# Side-chain replacements in an antibody Fv against a DUF5318 protein

The target was a DUF5318 domain-containing protein from Actinomycetota, possibly a single domain of it. The site spanned two helical stretches and nearby strands and loops, mixing charged and hydrophobic side chains.

Target sequence: MLATVDYTLAKRALLNDVRTGMTSWTDVCDAHPELMRAAKHVGESSRRDCPVCSKTKLRLVTYVYGDGLREENGRVWPLDVGLSMAADRPGSWCYVVEVCVECQWNHLSEAFVARAV

Starting Fv: VH: EVQLQESGPSLVKPSQTLSLTCSVTGDLDTLHGVSWIRKFPGNKLEYMGYIDSTGDTEYHPSLKSRISITRDTSKNQYYLQLNSVTTEDTATYYCASIKGDVWGAGTTVTVSS VL: DIVLTQSPATLSVTPGDSVSLSCRASQSVGLQLHWYQQKSHESPRLLIKYASHRVSGIPSRFSGSGSGTDFTLSINSVETEDFGMYFCQQIDSDPYTFGGGTKLEIK

Modelled complex:
């Protein structure tokens, strides 16, 4: 069983800062090279356009953190694998990240944690 | 769902260039690039390289001097070009999604005089 | 290059038997290992990704386990359609490499 955290409000606030010029778009289009490679190769296509460049659909990948993952802790996974890993490990977190492969926009979309009883 | 289909010649002479096409149909938004893999006589598989959704390529080091993987997004086609072939390039050639979950049917290429 | 050694090379079984196929890597690949099935005259079919994640549509009799250098594909109660070649693939390091395969054949 997974509890969820939604980052829609944080994302909207950041994009408003970009739109008004308080934050440069180059400061939000800064996906790490490892994240970019994961998004390009194993990212799941979403139906949402990149909110910055509008050139392509956002890709979804996951980061998974938790006990028992050892050297795999904090690595990037496909959406379905990451959700499954977190669901199987109570107390583990799966962070869903949206990525634009064209402009390197990236932001948390959701986070999931498997709950104990 | 997405489907991949290889096409090209079944016979190529030594020293010539092998050119293959991978045609893509179906849900194109789920395909994030194409890999080329070949299966030699004797059931040995070799990962030749890929081109990703942004056009970036990676090639097997042993093939790097003579391989080219390209794409035409307007035609939904991906291409393999292998220069200066020898009889040791005789194999069944597959295109596949980079994830490995979708494969073409394969095309057998014989390199012979 | 990371060498993947599959054993046994050939496994002869009767339908209904349960089997395990081994894949051993020359260095750790973490969980970055896939399993494929290839039947005669067909293209490879992805069965298990990331060592243990069964792909949608793959029968539950297939399972994968292992990490690092030692990996196992298990088939509980082999069915007649399961006969063919099985390959492991590592995706940890370029170039990606495949094992030499295990042929599962009818006894």
């Amino acid at each position: 069983m997974l509890a969820t955290v939604d980052y829609t409000l944080a994302k909207r606030a950041l994009l408003n800062d970009v739109r008004t010029g308080m934050t440069s778009w180059t400061d939000v289009c800064d996906a790490h090279p490892e994240l970019m490679r994961a998004a390009k190769h194993v990212g799941e296509s979403s139906r949402r356009d990149c909110p910055v460049c509008s050139k392509t659909k956002l890709r979804l990948v996951t980061y998974v953190y938790g006990d028992g993952l050892r050297e795999e802790n904090g690595r990037v996974w496909p959406l379905d694998v990451g959700l499954s890993m977190a669901a199987d490990r109570p107390g583990s977190w799966c962070y869903v990240v949206e990525v634009c492969v064209e402009c390197q926009w990236n932001h948390l979309s959701e986070a999931f944690v498997a709950r104990a009883v | 769902e997405v489907q991949l289909q290889e096409s090209g010649p079944s016979l190529v002479k030594p020293s010539q260039t092998l050119s293959l096409t991978c045609s893509v149909t179906g849900d194109l938004d789920t395909l994030h690039g194409v890999s080329w893999i070949r299966k030699f006589p004797g059931n040995k598989l070799e990962y030749m390289g890929y081109i990703d959704s942004t056009g970036d390529t990676e090639y097997h080091p042993s093939l790097k001097s003579r391989i080219s993987i390209t794409r035409d997004t307007s035609k939904n086609q991906y291409y393999l070009q292998l220069n200066s072939v020898t009889t040791e390039d005789t194999a069944t050639y597959y295109c596949a999604s980079i994830k490995g979950d979708v494969w073409g049917a394969g095309t057998t290429v014989t390199v012979s005089s | 290059d990371i060498v993947l050694t599959q054993s046994p090379a050939t496994l002869s079984v009767t339908p209904g038997d349960s089997v395990s196929l081994s894949c051993r890597a020359s260095q750790s690949v973490g969980l970055q290992l896939h399993w494929y099935q290839q039947k005669s005259h067909e293209s490879p079919r992805l069965l298990i990704k990331y060592a243990s994640h069964r792909v949608s549509g793959i029968p539950s009799r297939f399972s994968g386990s292992g990490s690092g250098t030692d990996f196992t594909l298990s088939i509980n109660s082999v069915e007649t359609e399961d006969f063919g070649m099985y390959f492991c693939q590592q995706i940890d390091s370029d170039p990606y490499t495949f094992g030499g395969g295990t042929k599962l054949e009818i006894k």

All structures and binding effects here were predicted by a model, and none is an experimental finding. Binder residues are marked VH or VL and numbered sequentially along each chain, not by an antibody scheme. Each mutant was built on the running best, initially the starting Fv.

## VL Ser28Val

When assessed, VL Ser28Val was predicted to perform about like the running best. The CDR-L1 serine only grazed target Glu71, and valine made no lasting contact, suggesting that little depended on this peripheral position. Serine stayed.

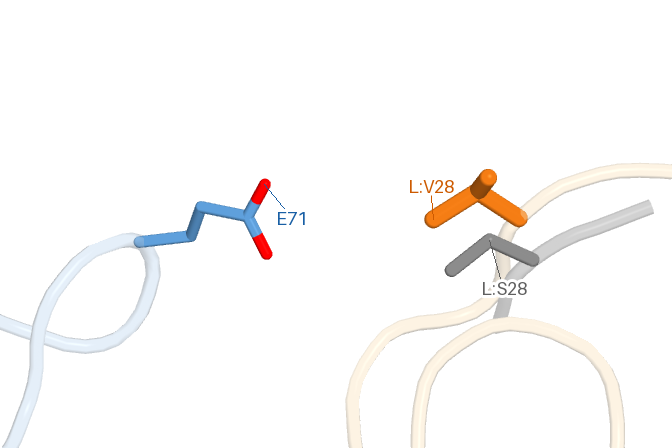
VL Ser28Val beside target Glu71, with the old side chain gray, the new one orange and target residues blue. Throughout, dashed lines are the polar contacts of just the one model drawn; the text follows the consensus of the predictions, so the two can differ.

## VL Leu31Asn

By the model's reckoning, VL Leu31Asn was a far weaker binder than the running best. The CDR-L1 leucine had rested against target Glu72 and Trp77, while the mutant could not be placed reliably. A polar amide was probably a poor substitute for hydrocarbon beside an indole ring, and leucine was retained.

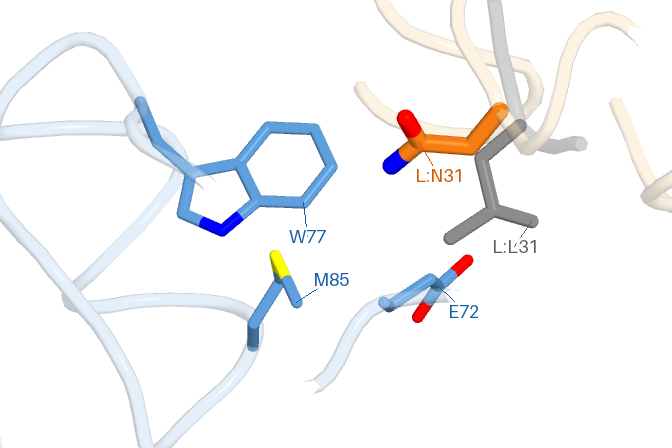
VL Leu31Asn with target Glu72, Trp77 and Met85.

## VL Tyr50Lys

In the prediction, VL Tyr50Lys rendered the binder much less sticky toward the target. This CDR-L2 tyrosine had covered target Trp77, Pro78 and Val81. No dependable structure emerged with lysine, but trading a broad ring for a flexible, charged chain plausibly suited that hydrophobic patch badly. The replacement was dropped.

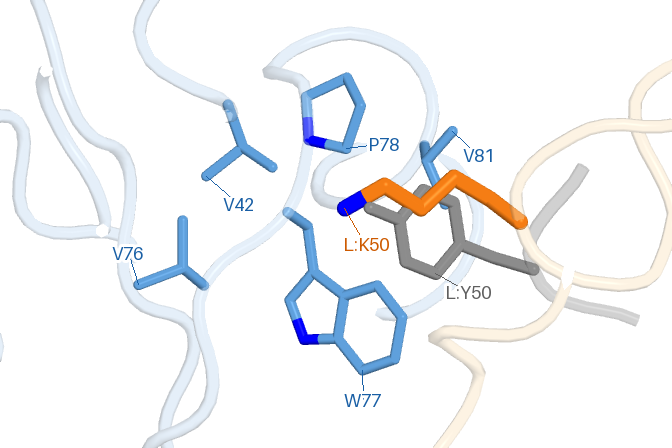
VL Tyr50Lys with target Val42, Trp77, Pro78 and Val81.

## VH Ile98Val

VH Ile98Val was flagged for a predicted loss of affinity and set aside. Both residues leaned on target His41 from CDR-H3, so the contacts alone did not explain the loss. Valine, one carbon smaller, may have filled the space less snugly.

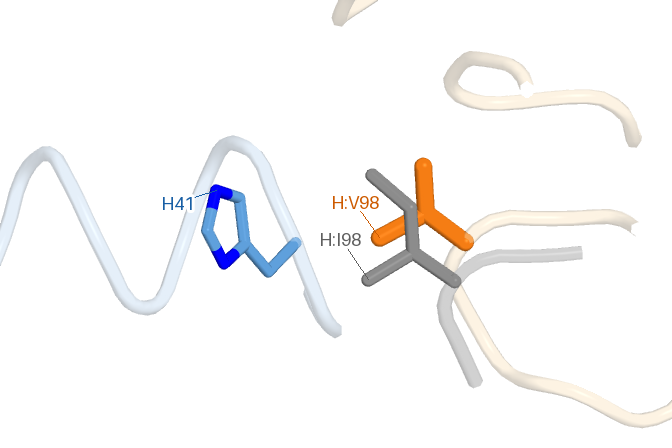
VH Ile98Val with target His41.

## VH Asp29Leu + VL Leu31Asn

When introduced together, VH Asp29Leu + VL Leu31Asn severely impaired predicted binding. VH Asp29 had made a backbone hydrogen bond with target Ser45, and VL Leu31 had lain against target Glu72 and Trp77. The mutant's placement was uncertain. Since VL Leu31Asn had already done comparable harm alone, the effect of the VH replacement could not be read. Neither was kept.

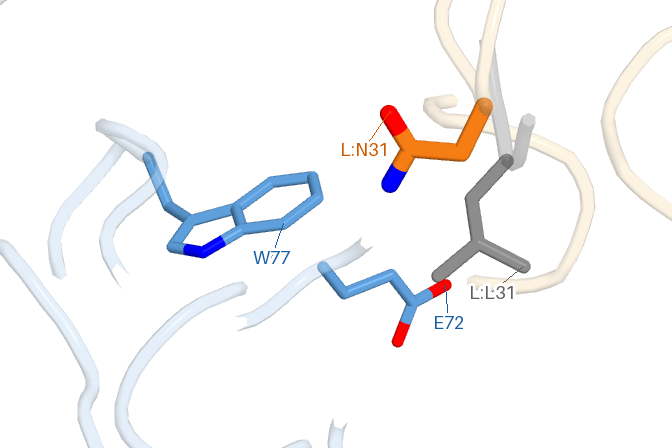
VL Leu31Asn with target Glu72 and Trp77.

## VH Ser53Asp + VL Leu31Tyr

The model said VH Ser53Asp + VL Leu31Tyr greatly weakened the interface, and it gave no trustworthy arrangement. VH Ser53 had hydrogen-bonded to target Arg59, which an aspartate could in principle pair with. Tyrosine may have been too bulky for the place of VL Leu31 against target Trp77, but either replacement could have been responsible. Both were discarded.

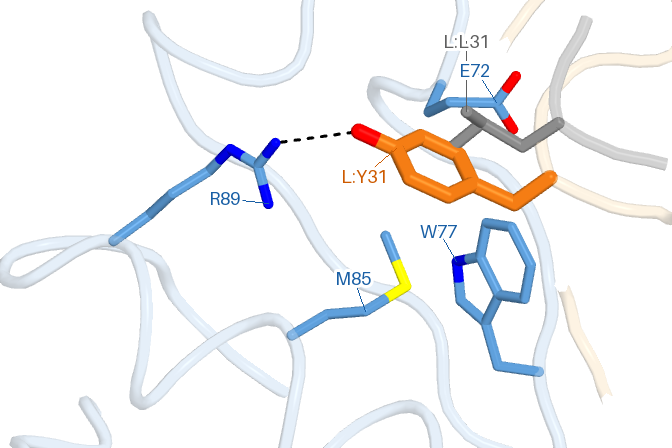
VL Leu31Tyr with target Glu72, Trp77, Met85 and Arg89.

## VH Lys99Val + VL Lys49Tyr

On assessment, VH Lys99Val + VL Lys49Tyr was predicted to underperform the running best by a wide margin. VH Lys99 had pressed against target Val42, and the framework residue VL Lys49 had formed a salt bridge with target Asp80. Losing that charge pair was one plausible cause, although two changes and an unreliable structure left the question open. Both lysines stayed.

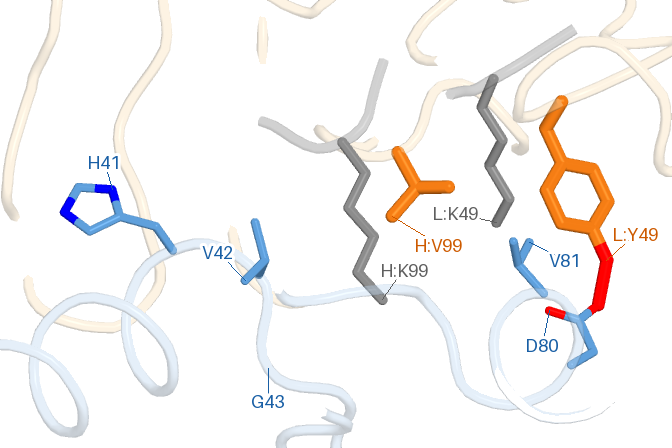
VH Lys99Val + VL Lys49Tyr with target His41, Val42, Gly43, Asp80 and Val81.

## VL Gly30His

The model reckoned VL Gly30His a weaker binder than the running best. Glycine had just brushed target Glu72, and histidine only skimmed target Glu71, Glu72 and Arg75. Meanwhile, VH Ile98 lost its packing against target His41. The added bulk may have shifted the Fv without earning a firm contact, and glycine was kept.

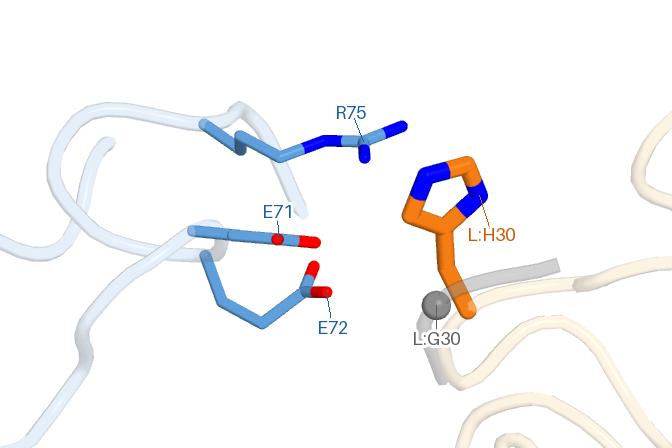
VL Gly30His with target Glu71, Glu72 and Arg75.

## VH His32Gln

As modelled, VH His32Gln made the binder less sticky and was not adopted. The CDR-H1 histidine had hydrogen-bonded to the backbone of target Gly43 and sat against target Arg59. Glutamine can also form hydrogen bonds, so its reach or flexibility may have been at fault, though the structure was too uncertain to tell.

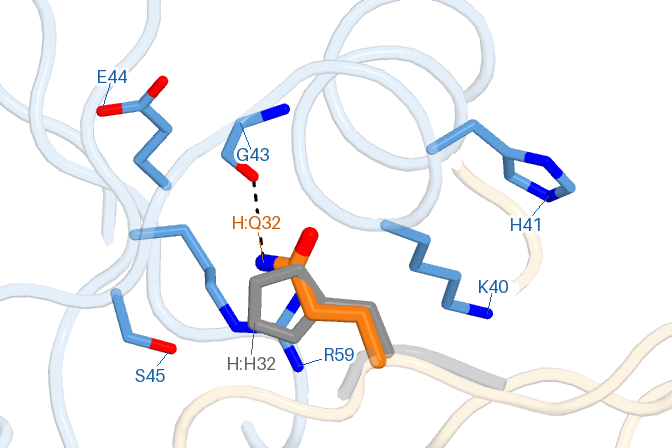
VH His32Gln with target Lys40, His41, Gly43 and Arg59.

## VH Asp29Thr + VL Tyr50Trp

VH Asp29Thr + VL Tyr50Trp drew a flag for a large predicted affinity loss. It altered both the VH residue bonded through backbone to target Ser45 and the VL ring lying over target Trp77, Pro78 and Val81. No clear binding mode resulted. Tryptophan may have fitted that patch poorly, but it was never tried alone. The pair was dropped.

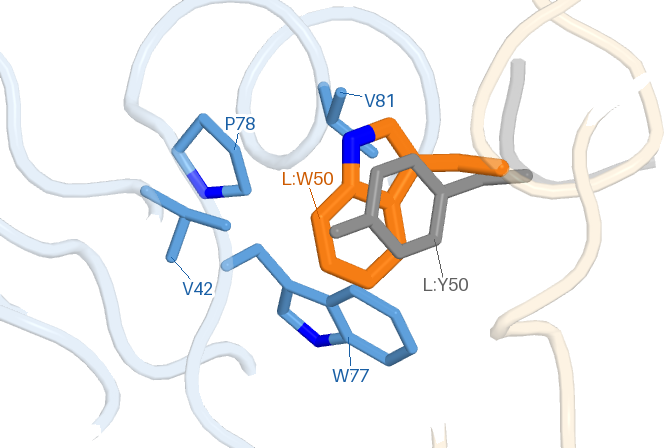
VL Tyr50Trp with target Val42, Trp77, Pro78 and Val81.

## VL Leu31Gly

Once introduced, VL Leu31Gly impaired computed binding. Leucine's packing gave way to glancing contacts with target Glu72, Arg75 and Trp77. Elsewhere, VH Lys99 and VL Gln32 gained hydrogen bonds to the target backbone at Gly43 and Val76, respectively. However, VH His32 lost its bond to target Gly43, VH Thr54 its packing against target Lys40, and VH Lys99 its packing against target Val42. The leucine, which stayed, seemed to help seat the whole Fv.

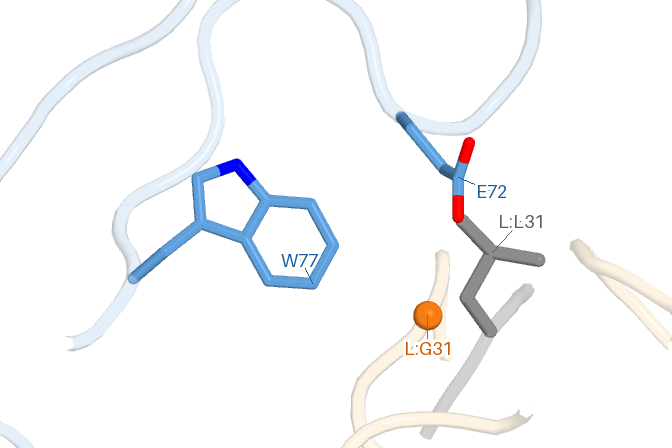
VL Leu31Gly with target Glu72 and Trp77.

## VH Thr54Tyr

According to the model, VH Thr54Tyr sharply weakened the interface. The CDR-H2 threonine had hydrogen-bonded to target Lys40 and nestled against both it and target Val101. The mutant could not be positioned with confidence, perhaps because a large ring crowded that spot. The starting Fv remained the running best.

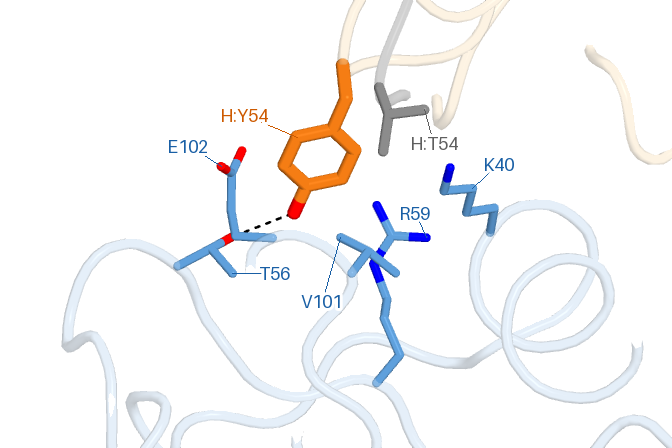
VH Thr54Tyr with target Lys40, Arg59, Val101 and Glu102.

## VL His53Tyr

When assessed, VL His53Tyr was predicted to outperform the running best. In CDR-L2, histidine had contacted only target Val81, whereas tyrosine lay along target Asp80, Val81 and Ser84. The longer aromatic side chain probably helped by covering more of the helix face. This mutant became the running best.

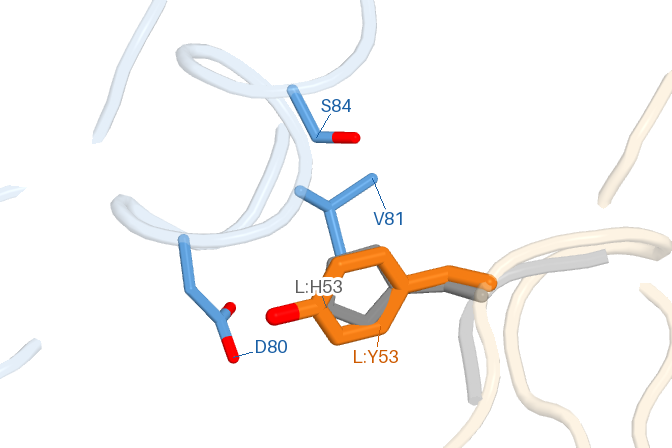
VL His53Tyr with target Asp80, Val81 and Ser84.

## VH His32Asn

By the model's estimate, VH His32Asn gave a stronger binder than the running best. Asparagine gave up histidine's contact with target Arg59 but hydrogen-bonded to the target backbone at Lys40 and His41 as well as Gly43, and packed against the first two. Being one methylene shorter than glutamine, it apparently held its amide at a better distance from the end of this helix. It was carried forward with VL Tyr53.

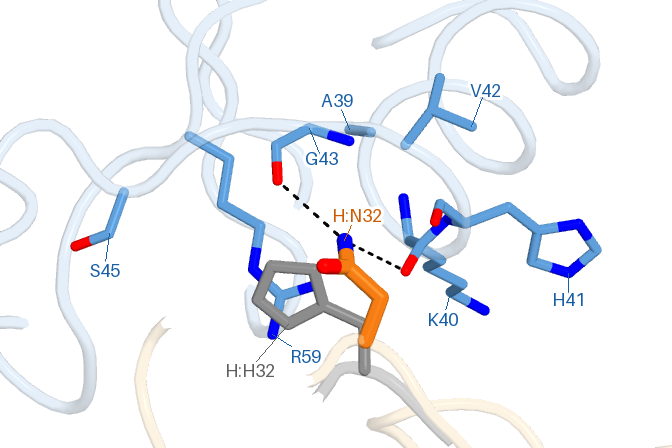
VH His32Asn with target Lys40, His41, Gly43 and Arg59.

## VH Tyr50Asn + VL Asp94Glu

In the computation, VH Tyr50Asn + VL Asp94Glu rendered the binder stickier than the running best. VH Tyr50 had packed against target His41, which asparagine hardly reached, while VL Glu94 preserved aspartate's salt bridge to target Arg37. New salt bridges joined VH Glu58 to target Arg37 and VH Lys99 to target Glu44. A small resettling may have improved charge pairing, but neither replacement could be credited alone. Both were kept.

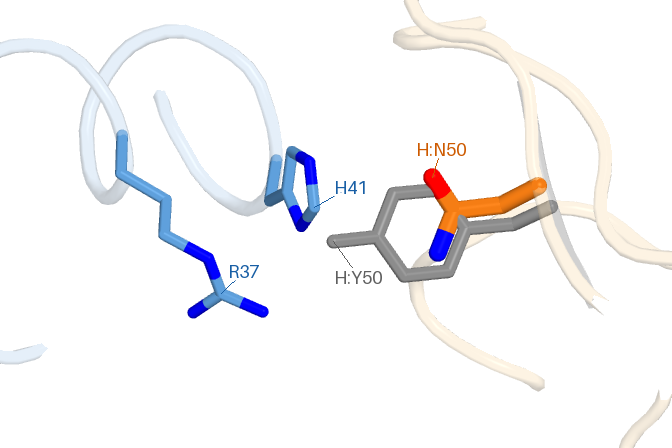
VH Tyr50Asn with target Arg37 and His41.

## The final design and what the target wants

The overall best carried VH His32Asn + VH Tyr50Asn + VL His53Tyr + VL Asp94Glu. It was predicted to bind far better than the starting Fv, with a confidently modelled interface.

Final Fv: VH: EVQLQESGPSLVKPSQTLSLTCSVTGDLDTLNGVSWIRKFPGNKLEYMGNIDSTGDTEYHPSLKSRISITRDTSKNQYYLQLNSVTTEDTATYYCASIKGDVWGAGTTVTVSS VL: DIVLTQSPATLSVTPGDSVSLSCRASQSVGLQLHWYQQKSHESPRLLIKYASYRVSGIPSRFSGSGSGTDFTLSINSVETEDFGMYFCQQIDSEPYTFGGGTKLEIK

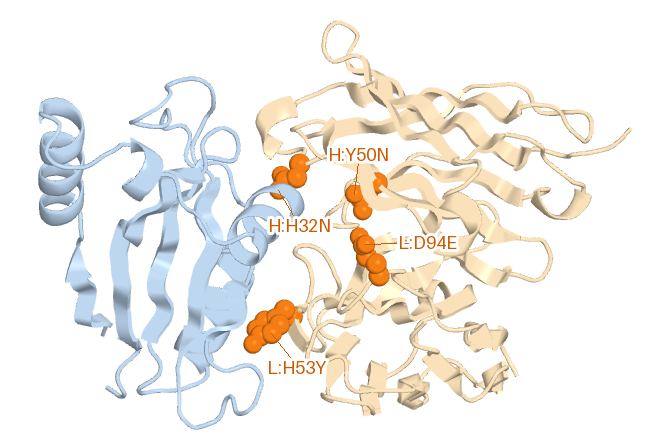
The whole final complex, with the target pale blue, the binder pale orange and side chains that differ from the start as orange spheres.

On the VL side, the predictions favored hydrophobic cover: leucine at VL 31 against target Trp77, tyrosine at VL 50 over target Trp77, Pro78 and Val81, and tyrosine at VL 53 along target Val81, Ser84 and Met85.

On the VH side, they favored a close fit around target Lys40 and His41: a short amide at VH 32 to bond with the backbone, compact threonine at VH 54 and isoleucine at VH 98. Asparagine at VH 50 was supported only in company with glutamate at VL 94.

Complementary charges surrounded these patches in the final model. VH Asp27 and Asp29 paired with target Arg47, VH Asp56 with target Lys40, VH Glu58 and VL Glu94 with target Arg37, and VL Asp92 with target Arg75. VH Lys99 and VL Lys49 met target Glu44 and Asp80, respectively.

The predictions argued against asparagine or glycine at VL 31, lysine at VL 50, bulky rings at VL 30 or VH 54, a longer amide at VH 32, trimming VH 98 to valine, and exchanging both interface lysines for uncharged residues at once.